User: How can an antibody complement a site that mixes hydrophobic side chains with glutamines and charged groups? The target is stationary phase growth adaptation protein.

Target: MLDEVMQWKAFEAEDGTIFDLSFLDAKKVTYTHSFAGKPDVSYDFWVTYSCHCFTKDYPHQSEAEQQALAYVSPKETRPFCQQRYILARQHLCQIVENLASAEYTITDAGYGSYITAKVLTDDGETVWYHVPFRVYRERKKYRLHVLSAYPAPERRGGGKIGFFKIAYNLRMGKPLPSNPHK

Starting Fv: VH: QVQLQQSGPRLVRPSQTLSLTCAISGDSISNTFAYWSWIRQSPSRGLEWLGRTPGISGGINDYAVSVKSRITVNPDTSRNQFTLQLNSVTPEDTALYYCARENFELDSGYFYIAYWGQGTLVTVSS VL: QSALTQPASVSGSPGQSITISCTGTSSKPRYLDSVSWYQQHPDKAPKVLLYEVSKRPSGVSSRFSGSKSGNTASLTISGLQAEDQADYHCSSSIGVDEYVFGGGTKLTVL

Predicted complex (target, then binder):
Amino acid sequence: MLDEVMQWKAFEAEDGTIFDLSFLDAKKVTYTHSFAGKPDVSYDFWVTYSCHCFTKDYPHQSEAEQQALAYVSPKETRPFCQQRYILARQHLCQIVENLASAEYTITDAGYGSYITAKVLTDDGETVWYHVPFRVYRERKKYRLHVLSAYPAPERRGGGKIGFFKIAYNLRMGKPLPSNPHK
Amino acid sequence: QVQLQQSGPRLVRPSQTLSLTCAISGDSISNTFAYWSWIRQSPSRGLEWLGRTPGISGGINDYAVSVKSRITVNPDTSRNQFTLQLNSVTPEDTALYYCARENFELDSGYFYIAYWGQGTLVTVSS
Amino acid sequence: QSALTQPASVSGSPGQSITISCTGTSSKPRYLDSVSWYQQHPDKAPKVLLYEVSKRPSGVSSRFSGSKSGNTASLTISGLQAEDQADYHCSSSIGVDEYVFGGGTKLTVL
Repeated sequence: MLDEVMQWKAFEAEDGTIFDLSFLDAKKVTYTHSFAGKPDVSYDFWVTYSCHCFTKDYPHQSEAEQQALAYVSPKETRPFCQQRYILARQHLCQIVENLASAEYTITDAGYGSYITAKVLTDDGETVWYHVPFRVYRERKKYRLHVLSAYPAPERRGGGKIGFFKIAYNLRMGKPLPSNPHK
Repeated sequence: QVQLQQSGPRLVRPSQTLSLTCAISGDSISNTFAYWSWIRQSPSRGLEWLGRTPGISGGINDYAVSVKSRITVNPDTSRNQFTLQLNSVTPEDTALYYCARENFELDSGYFYIAYWGQGTLVTVSS
Repeated sequence: QSALTQPASVSGSPGQSITISCTGTSSKPRYLDSVSWYQQHPDKAPKVLLYEVSKRPSGVSSRFSGSKSGNTASLTISGLQAEDQADYHCSSSIGVDEYVFGGGTKLTVL
């Protein structure tokens, strides 16, 4: 069950520090496919973000640390992660709003999900910011749900898939494209 | 080696806009783990952090509450530099202004100020 | 409100160890986890000595060390040298729009 929240309450740390999360509130995003000599085709998606975009459950956190960072969402409680929060604040919405751009390669992540990644570089070290997501149709509304957003040292593989192929198949009621190729 | 070179006028009249520029060498303004900030120092208030920009397209700036209504920090990727604009200055804005590079520590998610410019003394004369 | 309090001055003799305190208004777990220390010589820009309480950037002498206990962070300078005479500032990065500094401590080497 996807954690589709319309508005995220701020995280309040034990010392009273407030971390605003409203930049991850649900919003409509329009992706426009342009053709030479033809009318543009627009795809409107209602985009939602999982709390996994700003929380992380680390295996070696003490119970006290987990309680101090606990963020209660409608589906689950998870520890707030300042690393993920800062990265999401700076990168996540821009990536999602531009998924159709040639800048972002989308690959098949399996199990009906897709993933893109943005390279982040720190003094010769490479980190990939991964954004897994799913799309689905709910009645006549198209939804895009961001499952997580996280850094990793290597880009997750998978076969390439074009965003507009995903959007077109969703609109037409066709099976979502898959490409399990590495 | 990262170096920050500041420039801008040293005298600003009350109610005008204070503008300073910081040029970066030895690093890129678009370095995704670097944040570019302004700090000022005065005898009465000591060091005051004013705000930061991540220097990337679509990034979100952070500003100190005390100046949030008057401050803008603008990255300029084509010139590898960033600017401070502080509107509606008063004599209380007289200070030594520093630009800085902050490091975002991926493991902790915290910031610290890794490199400082040499400072520009700005006087706001009534 | 969430000011960091430092002593206005400390002094020591060459070879001694001295400690500069930085006291916050809250002892909650996160408040001092991001404490940084900066050294500032007269008419010079500050220079980072420590971050995240006790972490030392490359090129900073191991004579500088840091710790925290309760609502107080501490900078310790061992083997005090004449060139350590400077102002020392603590700071804490609180959230995204709060980066606060202590009032500074003038260290005199006698």

Reply: It must cover nonpolar surface while giving buried polar groups partners. The structures are models, so every binding effect is a prediction, not a measurement. Numbering is sequential along each chain; HC and LC mark the antibody's heavy and light chains, and unmarked residues are the target's.

User: What does HC G58R + LC I94A do? The glycine has no stable contact; the isoleucine rests against Thr17.

Reply: Predicted affinity rises, making this the running best. HC Arg58 grazes Gln94 and Asn98, LC Ala94 only brushes Thr17, and some packing on Gln90 and His91 disappears. These contacts don't explain the gain.

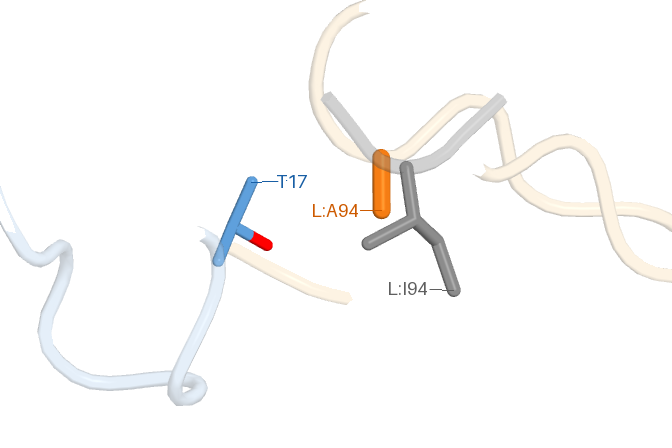
LC I94A beside Thr17, with the old side chain gray, the new orange and target residues blue. Only one of the repeated predictions is pictured each time, with dashes for its possible hydrogen bonds; a bond that most other predictions lack is treated as absent in the text.

User: And HC L106F + LC E98T? The leucine touches Gln83, Val127 and Pro151; the glutamate skims Thr17.

Reply: This design comes out behind in the prediction. HC Phe106 keeps those contacts and the backbone hydrogen bond to Gln83, while LC Thr98 loses touch. The cause is unclear.

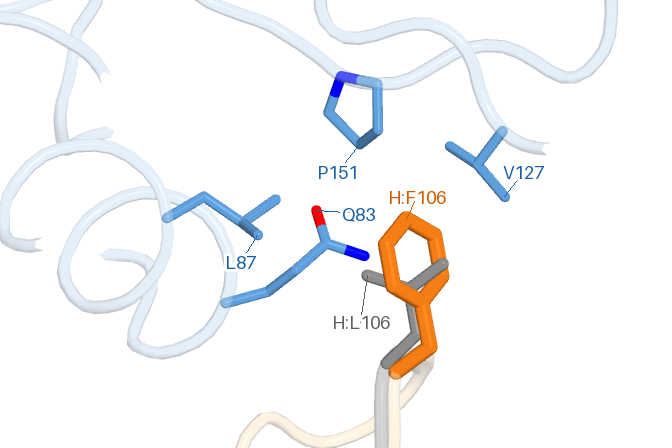
HC L106F among Gln83, Leu87, Val127 and Pro151.

User: What about HC G109L + LC K28H? The glycine's backbone hydrogen-bonds to Gln82; the lysine meets Glu14 and Asp15.

Reply: Predicted affinity falls sharply. Neither new residue can be placed reliably, so crowding where the glycine sat is only a guess.

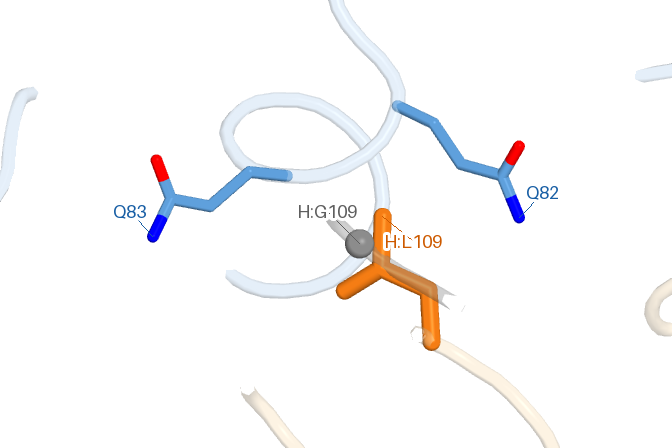
HC G109L near Gln82 and Gln83.

User: HC F33L + LC Y31R? The phenylalanine covers Leu120, Thr121, Asp122 and Val127; the tyrosine touches Asp15.

Reply: The pair is computed to be favorable and becomes the running best. HC Leu33 touches just Asp122, while LC Arg31 forms a salt bridge with Asp15. Charge pairing with that loop may help, though neither substitution is isolated.

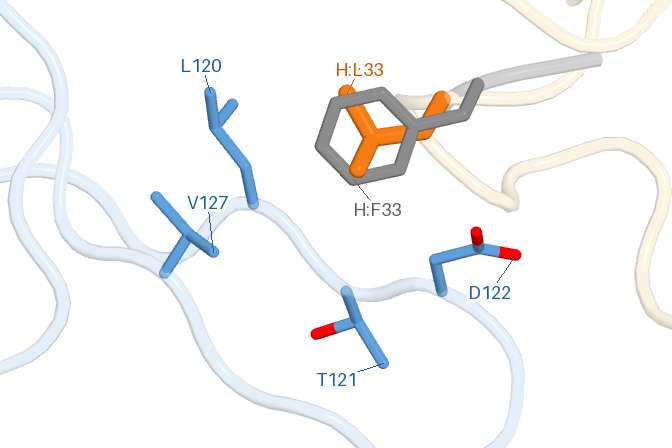
HC F33L with Leu120, Thr121, Asp122 and Val127.

User: HC T32L + HC F111L? The threonine contacts Leu120 and hydrogen-bonds to Thr121's backbone; the phenylalanine lies against helical Ile86.

Reply: Predicted affinity is far lower. HC Leu32 touches His91 and Leu120 but lacks the bonding hydroxyl, and HC Leu111 leaves Ile86. Either loss could matter.

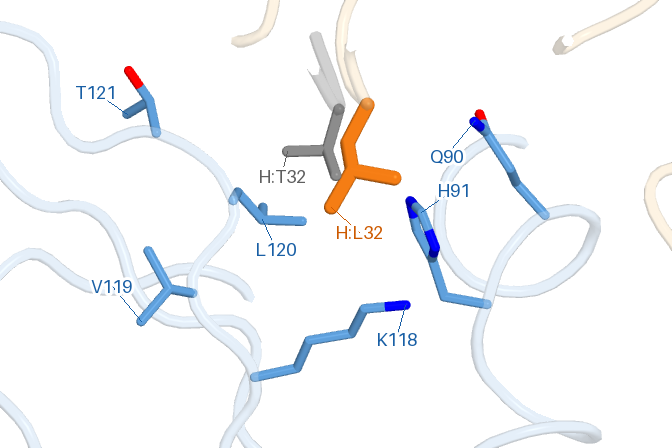
HC T32L near His91, Leu120 and Thr121.

User: How about HC A34P + HC E105R, where neither original residue has a steady contact?

Reply: It comes out ahead in the prediction and is the new running best. HC Pro34 meets Asp122, and HC Asn31 now engages Thr121 and Asp122. Proline may stiffen CDR-H1; HC Arg105 finds no partner but might suit the site's acidic loops from a distance.

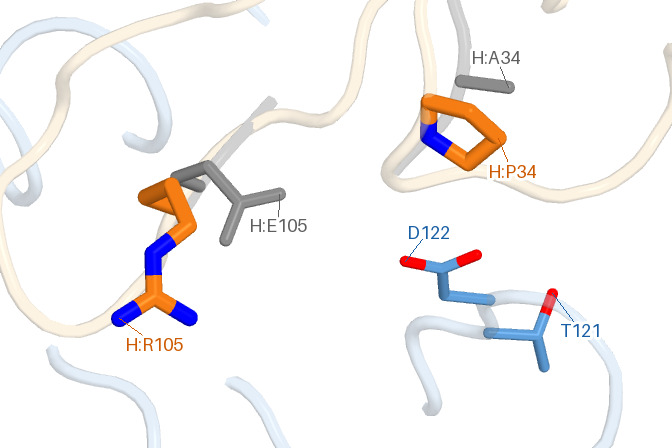
HC A34P + HC E105R with Thr121 and Asp122.

User: What of reverting, with HC L33F + LC R31Y? The leucine now lies along Leu120 to Asp122, bonding backbone to backbone with Thr121; the arginine pairs with Asp15.

Reply: Predicted affinity falls. HC Phe33 reaches Val127, but backbone bonds to Thr121 and the Asp15 bridge vanish. The extra packing apparently cannot compensate.

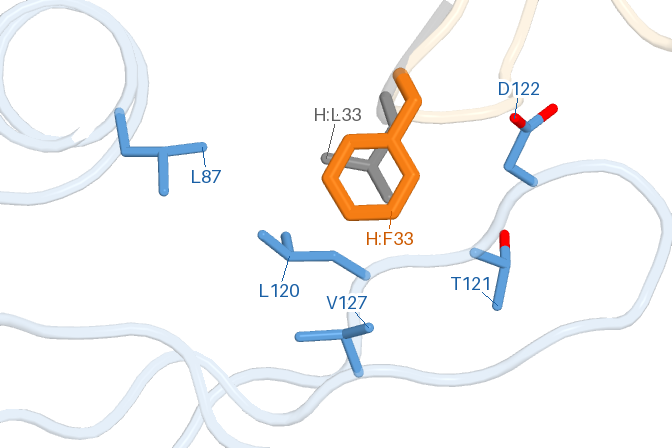
HC L33F beside Leu120, Thr121, Asp122 and Val127.

User: HC F104Y + HC S108A, in CDR-H3? The phenylalanine sits against Gln83, Ile86 and Leu87; the serine brushes Gln82 and Gln83.

Reply: This is computed to be strongly unfavorable. HC Tyr104 hydrogen-bonds to Gln83's backbone but loses Leu87, and HC Ala108 makes no lasting contact. A hydroxyl may fit this hydrophobic patch poorly.

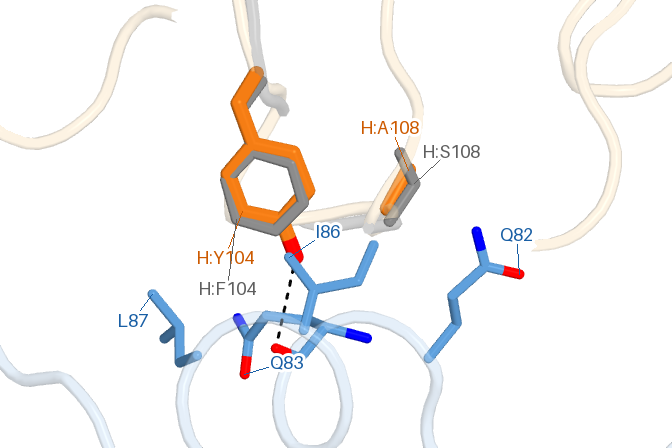
HC F104Y + HC S108A with Gln82, Gln83, Ile86 and Leu87.

User: HC T32Y + HC P54Y? The threonine touches Leu120 and bonds to Thr121; the proline meets Gln90.

Reply: Predicted affinity is lower. HC Tyr54 retains Gln90, and HC Tyr32 touches His91, Lys118 and Leu120. However, CDR-H1 loses its hydrogen bonds to Thr121, a plausible cause.

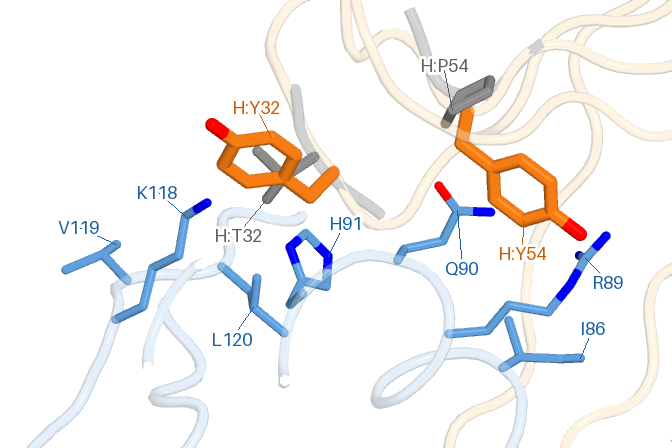
HC T32Y + HC P54Y near Gln90, His91, Lys118 and Leu120.

User: And HC T32L + HC R101Y, replacing that threonine and an arginine paired with Asp122?

Reply: The design comes out behind in the prediction. HC Leu32 contacts His91, Lys118 and Leu120 without bonding to Thr121, and HC Tyr101 loses the salt bridge. Again, packing seems a poor exchange for polar partners.

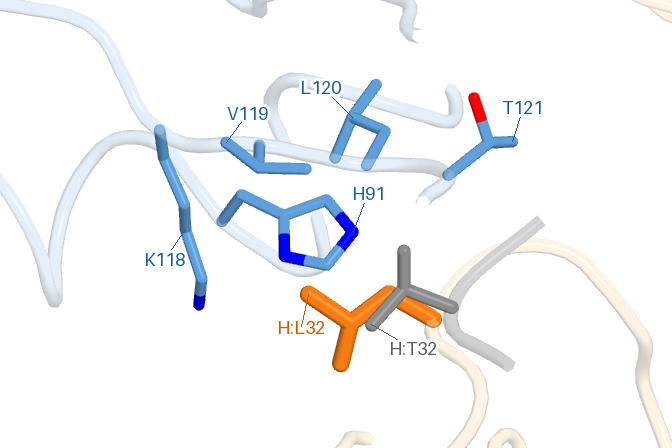
HC T32L with His91, Lys118, Leu120 and Thr121.

User: HC N31Y + LC V96A? The asparagine bonds to Thr121 and touches Asp122; the valine leans on Arg89.

Reply: Predicted affinity is about unchanged, so the running best stays. HC Tyr31 spreads over Thr121 to Asp123, and LC Ala96 shifts to Phe19 and Tyr85. New packing may offset the lost bond.

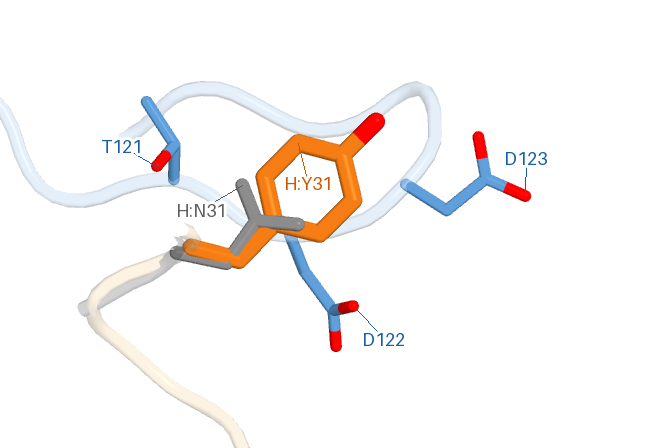
HC N31Y beside Thr121, Asp122 and Asp123.

User: What about HC N31D + LC R31Y, changing the same asparagine and Asp15's salt-bridge partner?

Reply: It comes out roughly level in the prediction. HC Asp31 bonds to Thr121 and Asp123's backbone but sits near negative Asp122, perhaps cancelling the benefit. LC Tyr31 rests on Asp15, so that bridge appears dispensable.

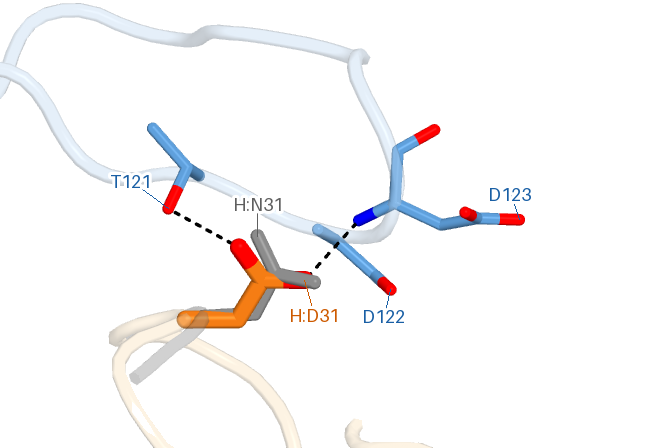
HC N31D beside Thr121, Asp122 and Asp123.

User: HC N31Y + LC G95H? The asparagine bonds to Thr121; the glycine skims Thr17, Phe19 and Gln82.

Reply: The pair is computed to be about neutral. HC Tyr31 again covers Thr121 to Asp123. LC His95 contacts Thr17 and Phe19 and bonds to Ile18's backbone, while LC Val96 trades Arg89 for Ile86. Gains and losses may balance.

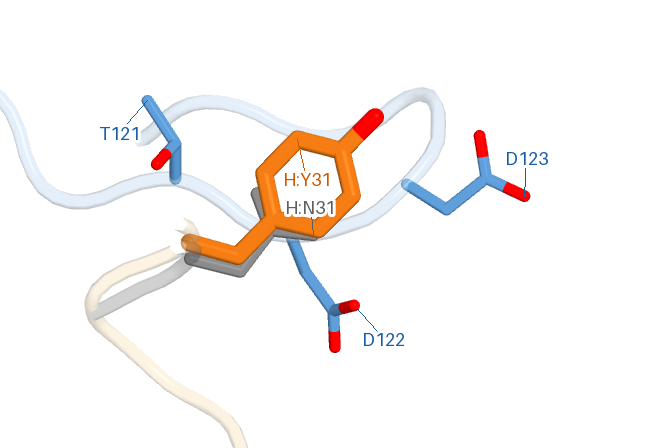
HC N31Y with Thr121, Asp122 and Asp123.

User: HC L33D + HC L106P? The first leucine lines Leu120 to Asp122; the second touches Val127 and bonds through its backbone to Gln83.

Reply: Predicted affinity falls steeply, and the modelled arrangement is too uncertain to read. Aspartate might repel Asp122, and proline, lacking an amide hydrogen, might disrupt the Gln83 bond.

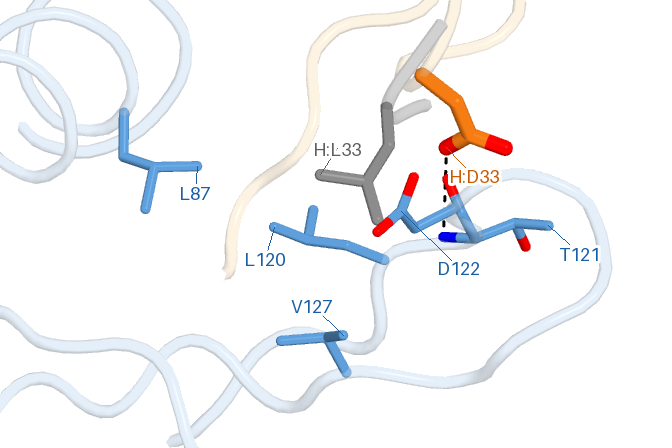
HC L33D near Leu120, Thr121, Asp122 and Val127.

User: HC R58Y + LC R31V? The first arginine grazes Gln94 and Asn98; the second pairs with Asp15.

Reply: Predicted affinity holds about steady. HC Tyr58 lies against Gln90, His91 and Gln94, hydrogen-bonding to His91, while LC Val31 touches Asp15. These contacts may make up for the salt bridge.

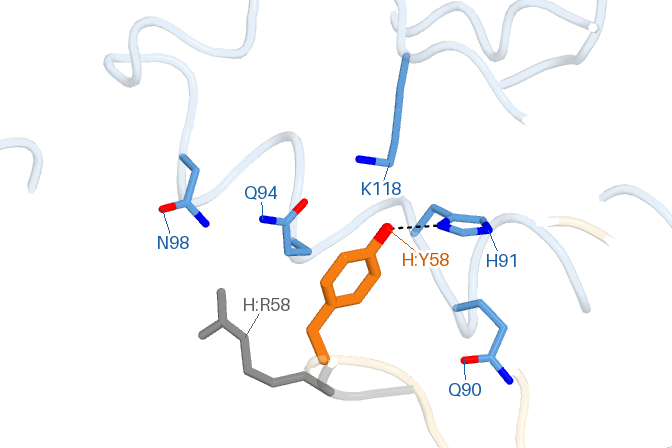
HC R58Y among Gln90, His91, Gln94 and Asn98.

User: Which design is best overall?

Reply: The one carrying HC F33L + HC A34P + HC G58R + HC E105R + LC Y31R + LC I94A. Its predicted affinity is far higher than the start's, and its interface is modelled with confidence.

Final Fv: VH: QVQLQQSGPRLVRPSQTLSLTCAISGDSISNTLPYWSWIRQSPSRGLEWLGRTPGISRGINDYAVSVKSRITVNPDTSRNQFTLQLNSVTPEDTALYYCARENFRLDSGYFYIAYWGQGTLVTVSS VL: QSALTQPASVSGSPGQSITISCTGTSSKPRRLDSVSWYQQHPDKAPKVLLYEVSKRPSGVSSRFSGSKSGNTASLTISGLQAEDQADYHCSSSAGVDEYVFGGGTKLTVL

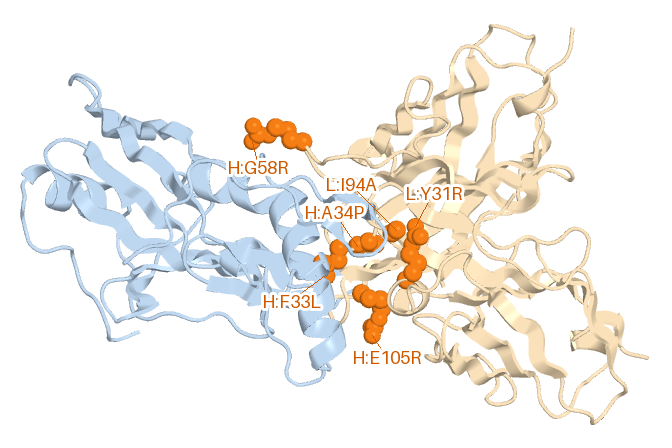
The final complex, with the target pale blue, the antibody pale orange and substituted side chains as orange spheres.

User: So what does this target want?

Reply: Substitutions came in pairs, so individual roles are inferred. Along Leu120 to Asp122, the predictions favor hydrogen-bonding HC Thr32, aliphatic HC Leu33 and rigid HC Pro34, with positive HC Arg101 facing Asp122. On the helical surface at Ile86 and Leu87, they favor nonpolar aromatic HC Phe104 and HC Phe111, with backbone bonds from HC Leu106 and HC Gly109 nearby. HC positions 31 and 58 and LC position 31 tolerate variety.

The predictions favor avoiding bulky replacements for HC Thr32 or HC Gly109, a hydroxyl on HC Phe104, an acid replacing HC Leu33, and proline replacing HC Leu106.